User: The starting design is an 81-residue minibinder: MDEARKAQIKLYRMFYQMVEESATAKGLHLILKNFLEASEVLTEEEKEKVEEELKKIDPKDLEEMKKFLKEVIEKEIKKLQ
Its target is Natterin-3 from Termitoidae: MSGACWVGAAYGSVPEGAVHAGYDKDGGRLFVGRTFYESDIMPAKIVPNQGTAYVSYDGQEHPVMHYEVLCNVESLWKTARDGRVPPNALHVGCTKIGERLYVGRVSHDGTLTPGKVHPSHRVCYIPYDGLEIPFKEYEVLVTK

In silico complex, binder last:
Amino acid sequence: MSGACWVGAAYGSVPEGAVHAGYDKDGGRLFVGRTFYESDIMPAKIVPNQGTAYVSYDGQEHPVMHYEVLCNVESLWKTARDGRVPPNALHVGCTKIGERLYVGRVSHDGTLTPGKVHPSHRVCYIPYDGLEIPFKEYEVLVTK
Amino acid sequence: MDEARKAQIKLYRMFYQMVEESATAKGLHLILKNFLEASEVLTEEEKEKVEEELKKIDPKDLEEMKKFLKEVIEKEIKKLQ
Repeated sequence: MSGACWVGAAYGSVPEGAVHAGYDKDGGRLFVGRTFYESDIMPAKIVPNQGTAYVSYDGQEHPVMHYEVLCNVESLWKTARDGRVPPNALHVGCTKIGERLYVGRVSHDGTLTPGKVHPSHRVCYIPYDGLEIPFKEYEVLVTK
Repeated sequence: MDEARKAQIKLYRMFYQMVEESATAKGLHLILKNFLEASEVLTEEEKEKVEEELKKIDPKDLEEMKKFLKEVIEKEIKKLQ
């Protein structure tokens, strides 16, 4: 077994070995985090250039300052749709009603933005431009 | 109400998994803070005591910190079962 290594961080910081998830419009790198927000444990988009991370929740993008960063895992991204995840998908979070959440990412508006795959809603949500935006097609972070 | 308990147990089991996966004392303290915020069972006095106990553990001894946190979470799961 090679398990994910999660490192506590804050204010947009990422440690050595942090897993790249994509890039923002300014070319800045985006990273995978996790945090607790509104009774859910969920993936976060870490944005070092902005000194923060974000989660998507209830239709909106929300800043969060404290999180753990996914590190030191060989990441692979696999195309999926309609809330589906492949067998080796990295399990990151859990909603307050006990549903598992997974890390996804979506090419959107010139960015490649990490978010949360919500199987029962049949989408991947990304936090972007103040909004929680759903996509039926996305990539899922898997581990070898 | 039984469905709410089942969901809460699943959430607490996710916190337990997060403790196992965390690599830093800072991350473990964040997990505890968030677990206590999610807890509907513990009193504020009990929450403060748990936080004080974790602070007593050497931050370089991650395995001892994890053992303590997993025991705290397991106790709360058992109360809900």
How does the binder sit?

Expert: All structures here are predictions, and every binding outcome is computed from their interfaces, not measured. The binder's first helix lays Leu11, Met14, Phe15 and Met18 around target Ile41. Binder Glu21 and the following loop, Ser22 to Thr24, hydrogen-bond to target Trp6, Gly8 and Glu68. The second helix runs past target Ala9, His66, Tyr67 and Phe36.

User: What does Ala7Gly do in the binder's first helix?

Expert: Ala7 rests against target Ile97. The mutant is predicted to bind better and becomes the running best. Gly7 only grazes target Lys96, Ile97 and Gly98, while binder Leu11 gains contact with target Cys94. Losing the methyl group may let the helix settle closer.

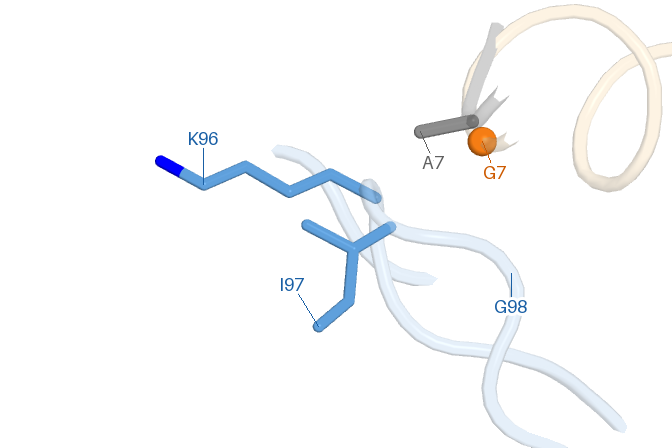
Ala7Gly beside target Lys96, Ile97 and Gly98, with the old side chain gray, the new residue orange and target residues blue. Here and below, any dashes link polar atoms that lie close in one sampled model; the discussion ignores those that don't recur across predictions.

User: And Gly27Ala, in the second helix?

Expert: Gly27 lightly brushes target Gly8 and Glu68. The modelled interface deteriorates sharply, so glycine stays. Ala27 presses on target Glu68, and binder Met18 loses its backbone hydrogen bond to target Arg34. Even a methyl group seems enough to push the binder out of position.

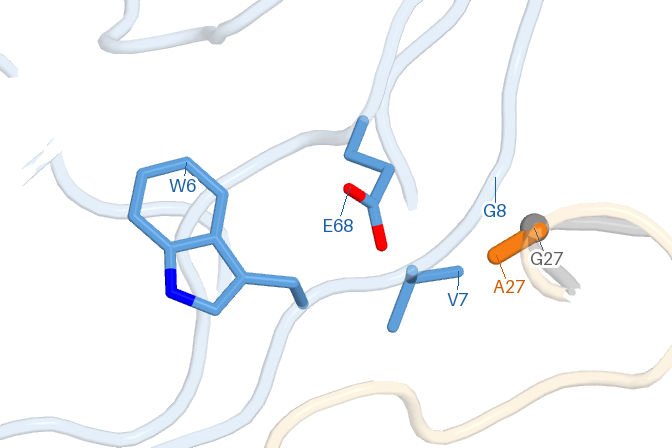
Gly27Ala near target Trp6, Val7, Gly8 and Glu68.

User: What about Gly27Thr with Glu51Lys?

Expert: Gly27 lies by target Gly8 and Glu68, while Glu51, in the binder's third helix, has no consistent target contact. This mutant is a far poorer predicted binder than the running best. It cannot be placed reliably on the target. Crowding by the branched threonine is plausible, though the charge reversal is not tested separately.

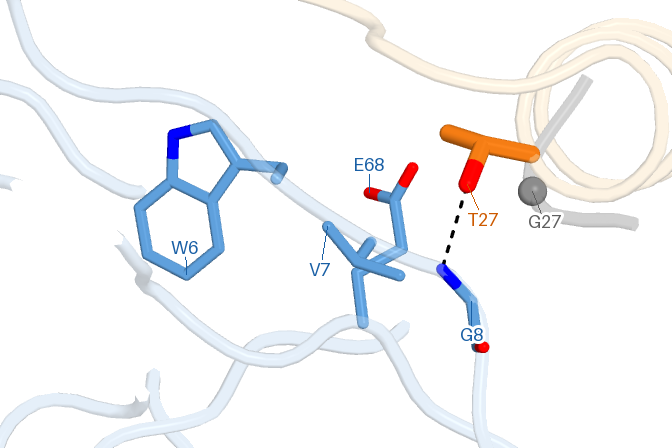
Gly27Thr with target Trp6, Val7, Gly8 and Glu68.

User: How does Gly27Lys fare alone?

Expert: It replaces the same glycine next to target Glu68, and is predicted to bind far worse. No dependable arrangement emerges. Lysine could in principle pair with that glutamate, but there is probably no room for it.

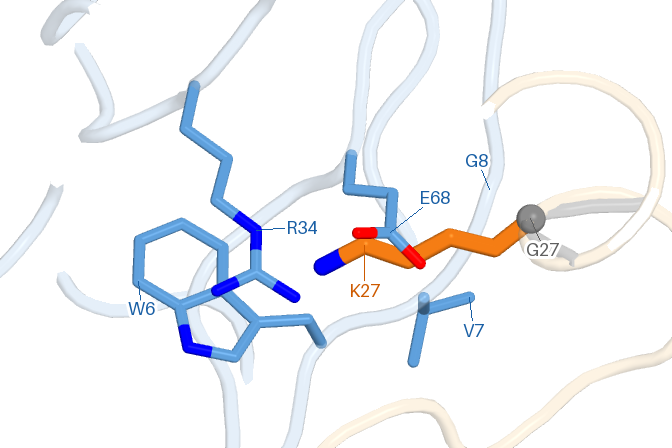
Gly27Lys overlaid on the earlier design's pose, near target Gly8, Arg34 and Glu68.

User: What happens with Ser22Lys in the loop?

Expert: Ser22 hydrogen-bonds to target Glu68. The swap is predicted to destabilize the complex greatly, and serine stays. The binder's position becomes uncertain, suggesting that a long, charged side chain cannot stand in for the compact hydroxyl.

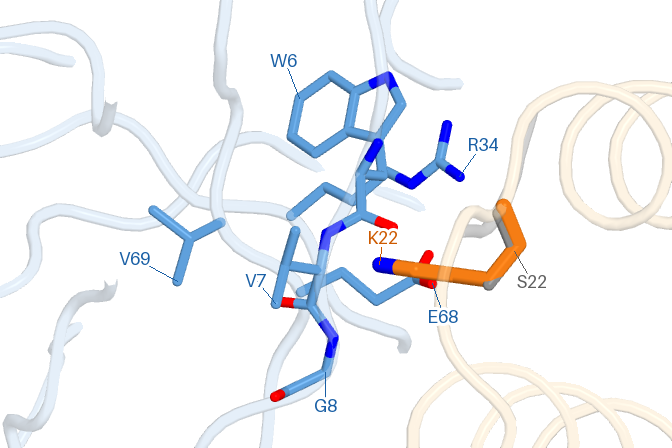
Ser22Lys laid onto the earlier design's pose, beside target Trp6, Arg34 and Glu68.

User: And Ser22Lys together with Glu37Met?

Expert: Ser22 bonds to target Glu68, and Glu37 leans on target Phe36 from the second helix. The pair is far inferior to the running best by the score. Its contacts are too uncertain to describe. Ser22Lys alone probably suffices to explain this, and methionine does not rescue it.

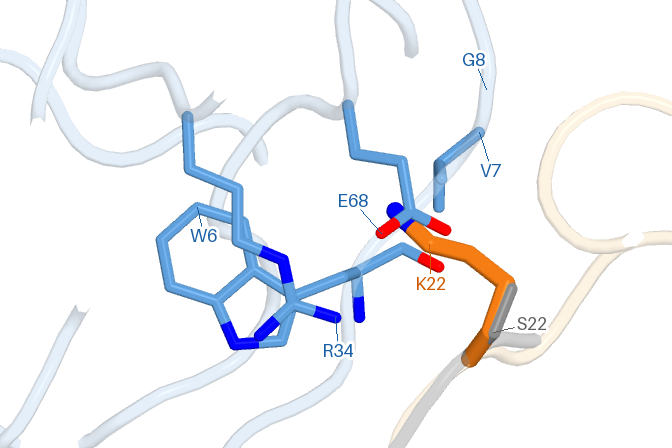
Ser22Lys from the double mutant, on the earlier design's pose near target Trp6, Arg34 and Glu68.

User: What do Gly7Ala and Thr24Asn do?

Expert: Gly7 skims target Lys96 to Gly98, while Thr24 touches target Val7 and hydrogen-bonds to the backbone of target Gly8. Predicted binding is about the same, so neither swap is kept. Ala7 again meets target Ile97, and Asn24 reproduces both threonine contacts, as its polar amide allows. The contacts do not explain why restoring alanine carries no clear cost here.

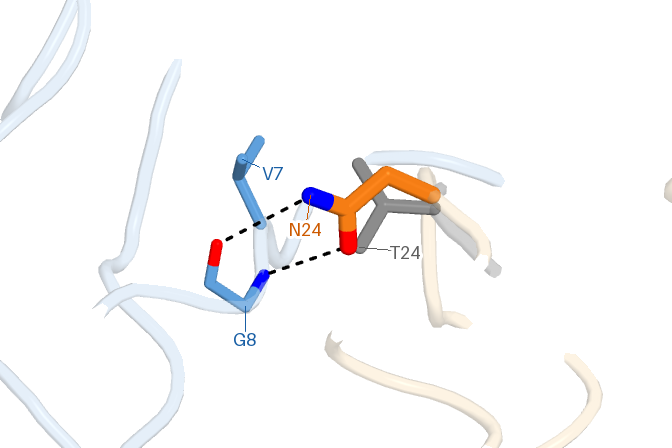
Thr24Asn beside target Val7 and Gly8.

User: How about Leu11Val with Phe15Tyr?

Expert: In the first helix, Leu11 contacts target Ile41 and Cys94, and Phe15 contacts target Phe36 and Ile41. The mutant is predicted to bind worse and is dropped. Val11 meets target Cys94 and Lys96 but leaves Ile41, while Tyr15 keeps the phenylalanine's partners. Binder Met18 and Leu30 gain target Phe36, but binder Lys26, Ile31 and Glu37 lose target Ala9, Glu68 and Phe36, respectively. The shorter valine, the added hydroxyl or both may shift how the helices sit.

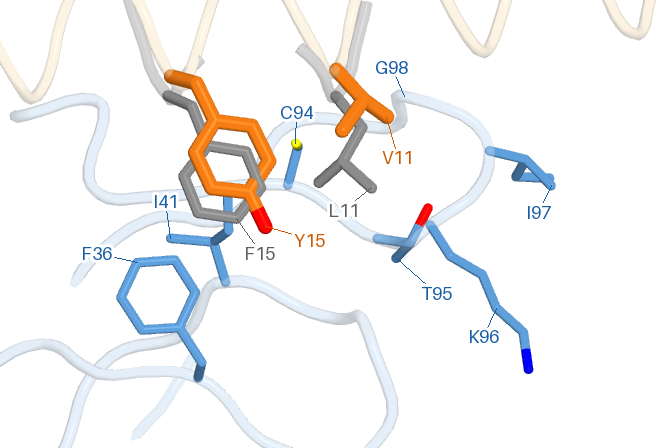
Leu11Val and Phe15Tyr among target Phe36, Ile41, Cys94 and Lys96.

User: What does Ala23Glu do in the loop?

Expert: Ala23 nestles against target Cys5 and shares a backbone hydrogen bond with target Trp6. The modelled interface deteriorates greatly, so alanine stays. Glu23 keeps both interactions, so the contacts do not explain the loss. A larger, charged group may be costly so close to the target strand.

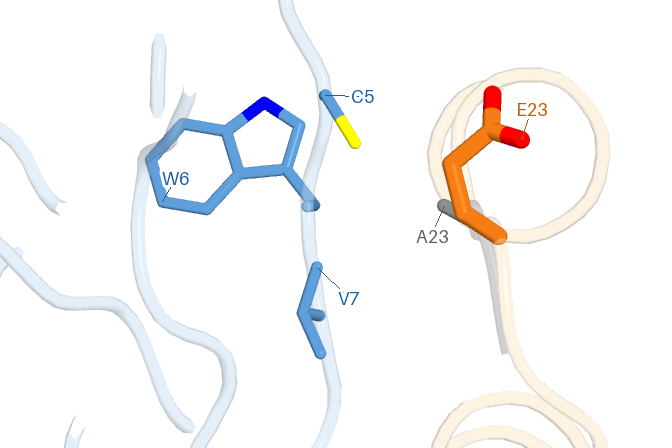
Ala23Glu next to target Cys5, Trp6 and Val7.

User: And Lys26Arg with Ala38Ile?

Expert: In the second helix, Lys26 lies against target Gly8 and Ala9, and Ala38 against target Phe36. The mutant is roughly level by the score, and the running best stands. Both new residues keep those partners, while binder Ile31 loses target Glu68. These positions appear to accept extra bulk without a net gain.

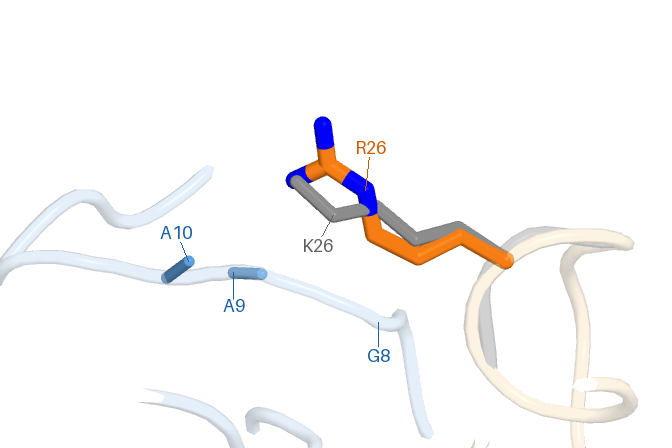
Lys26Arg alongside target Gly8, Ala9 and Ala10.

User: What about Ala23Pro?

Expert: Ala23 touches target Cys5 and pairs backbone to backbone with target Trp6. The mutant is a much poorer predicted binder and is set aside. It has no trustworthy placement. Proline lacks the amide hydrogen and restricts backbone shape, either of which could disrupt that pairing.

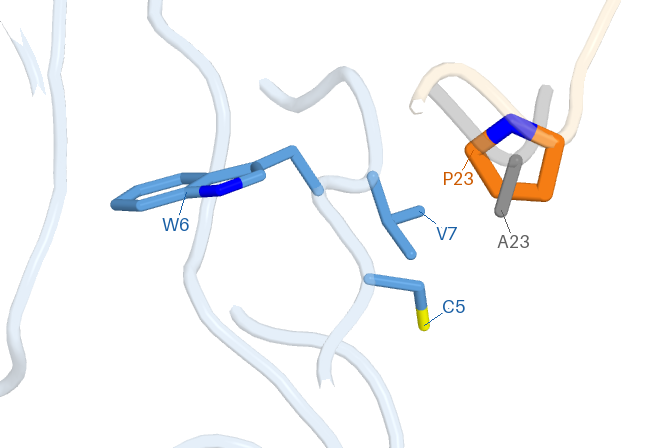
Ala23Pro with target Cys5, Trp6 and Val7.

User: How do Lys10Arg and Met14Phe fare?

Expert: In the first helix, Lys10 touches target Gly98, and Met14 sits against target Ile41, Gly93 and Cys94. The modelled interface is about as good as before, so neither is carried forward. Arg10 adds hydrogen bonds to the backbone of target Ile97 and Gly98, and Phe14 extends to target His91 and Val92. The extra contacts bring no clear gain, perhaps because immobilizing arginine has its own cost.

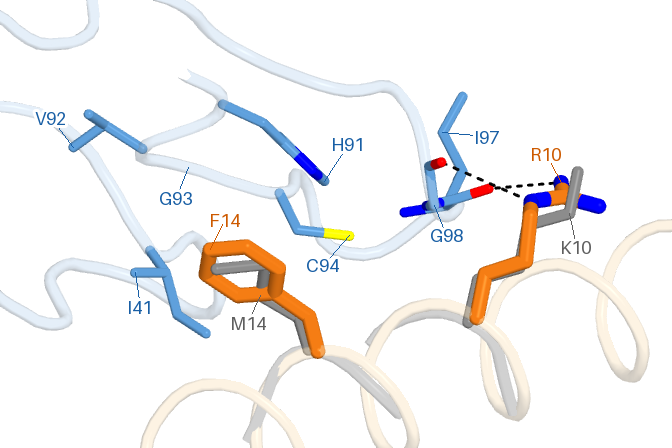
Met14Phe and Lys10Arg near target Ile41, His91 to Cys94, Ile97 and Gly98.

User: What happens with Lys26Met and Gly27Gln?

Expert: Lys26 contacts target Gly8 and Ala9, while Gly27 just reaches target Gly8 and Glu68. Together the swaps are predicted to destabilize the complex severely, and both are dropped. The model cannot settle where the binder sits. Crowding by glutamine would fit the other swaps at binder position 27, though methionine may contribute.

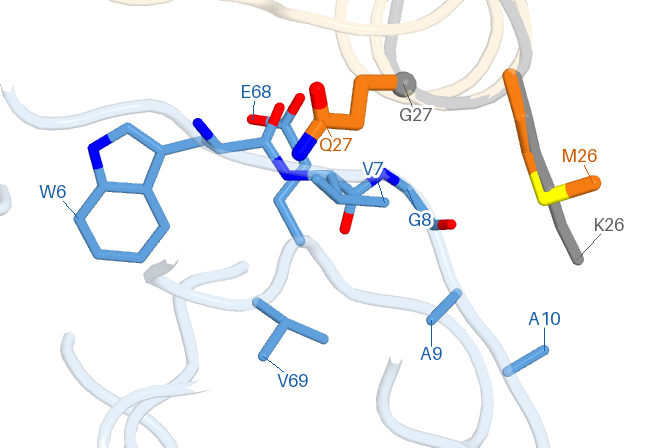
Lys26Met and Gly27Gln overlaid on the earlier design's pose, by target Gly8, Ala9 and Glu68.

User: And Ser22Val with Ala38Val?

Expert: Ser22 offers its hydroxyl to target Glu68, and Ala38 touches target Phe36. This mutant is predicted to bind far worse than the running best. Its orientation is unresolved. Valine's side chain cannot hydrogen-bond, which makes the loop swap the likelier cause, although neither swap is isolated.

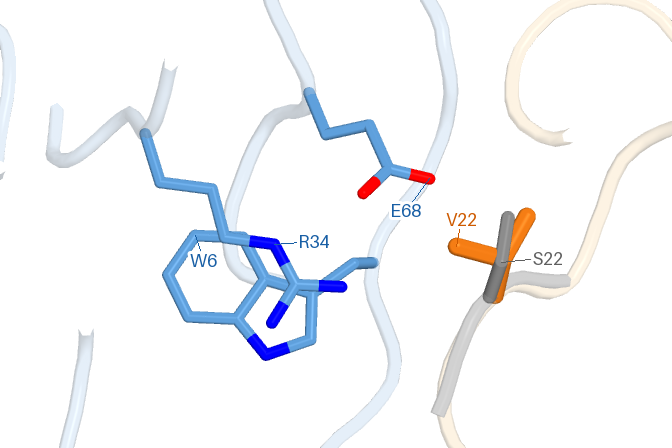
Ser22Val laid onto the earlier design's pose, with target Trp6, Arg34 and Glu68.

User: What about Met14Phe with Lys33Glu?

Expert: Met14 contacts target Ile41, Gly93 and Cys94, while Lys33, in the binder's second helix, makes no lasting target contact. The modelled interface improves, and this mutant becomes the running best. Phe14 keeps the methionine's partners and adds target His91 and Val92, while Glu33 also lacks a steady partner. The ring may cover this patch more fully, but it gives no net gain alongside Lys10Arg. Altered charge may also matter, so neither swap earns the credit alone.

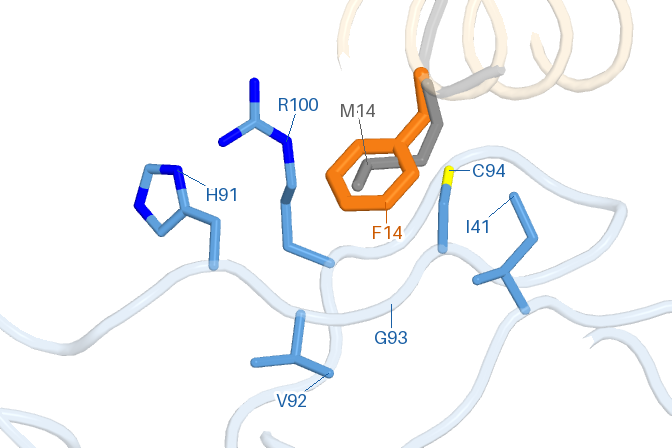
Met14Phe among target Ile41, His91 to Cys94 and Arg100.

User: What does Gly27Asn do in that design?

Expert: Gly27 still grazes target Gly8 and Glu68. The mutant is far inferior by the score, so glycine remains. No reliable bound arrangement is found. Asparagine's polarity apparently cannot make up for its bulk.

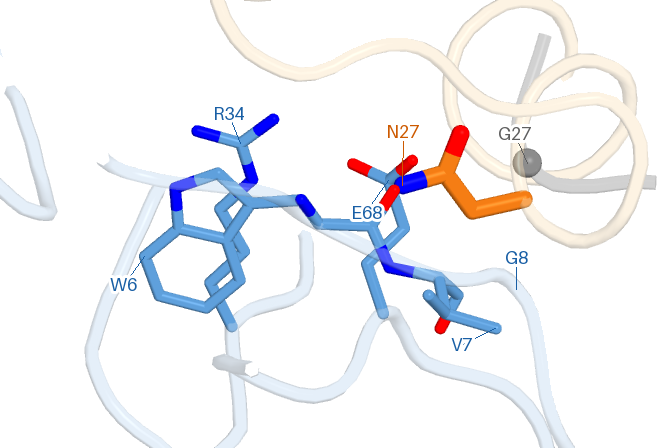
Gly27Asn on the earlier design's pose, near target Gly8, Arg34 and Glu68.

User: And Ser22Met?

Expert: Ser22 still hydrogen-bonds to target Glu68. The mutant is predicted to bind much worse and is not kept. Its placement is doubtful, probably because methionine removes the hydroxyl and adds bulk to a closely fitted loop.

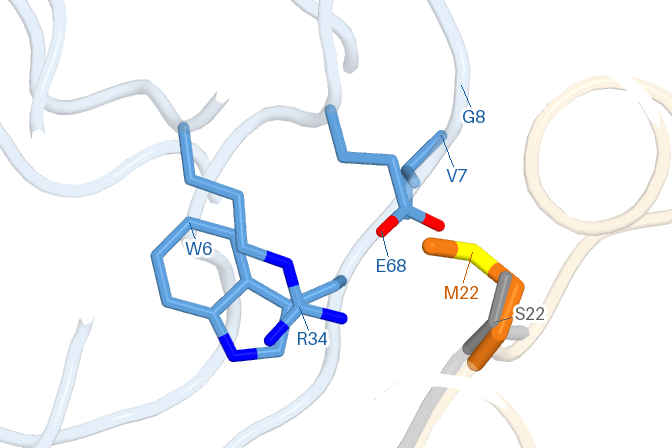
Ser22Met overlaid on the earlier design's pose, beside target Trp6, Arg34 and Glu68.

User: Which design is best overall?

Expert: The one carrying Ala7Gly, Met14Phe and Lys33Glu. It is a far better predicted binder than the start, with a confidently modelled interface. Its sequence is: MDEARKGQIKLYRFFYQMVEESATAKGLHLILENFLEASEVLTEEEKEKVEEELKKIDPKDLEEMKKFLKEVIEKEIKKLQ

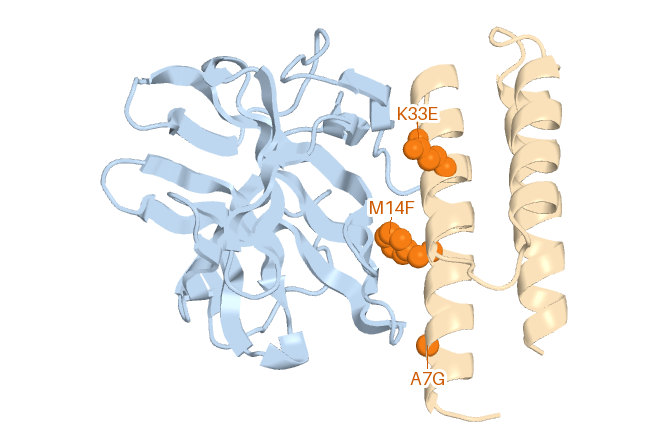
The whole final complex, with the target pale blue, the binder pale orange and side chains that differ from the start as orange spheres.

User: What does this target want from a binder?

Expert: The predictions favor a close fit along target Cys5 to Gly8. Binder Glu21 and Ala23 pair with the backbone of target Trp6, and Glu21 also forms a salt bridge with target Arg34. Small residues matter most here: serine at binder position 22 to bond with target Glu68, alanine at 23 and glycine at 27. At binder position 24, either threonine or asparagine can bond to target Gly8.

They also favor a hydrophobic face around target Ile41, extending to target Phe36 and His91 to Cys94. Binder Leu11, Phe14, Phe15 and Met18 supply it. Glycine is favored at binder position 7, though alanine paired with Asn24 does about as well, and the predicted gain with Phe14 appears only together with Glu33. Binder positions 10, 26 and 38 seem more tolerant.

The predictions argue against adding a side chain at binder position 27, putting lysine or hydrophobic residues at 22, placing glutamate or proline at 23, and combining Leu11Val with Phe15Tyr. Near target Glu68, they favor a compact fit over an opposite charge.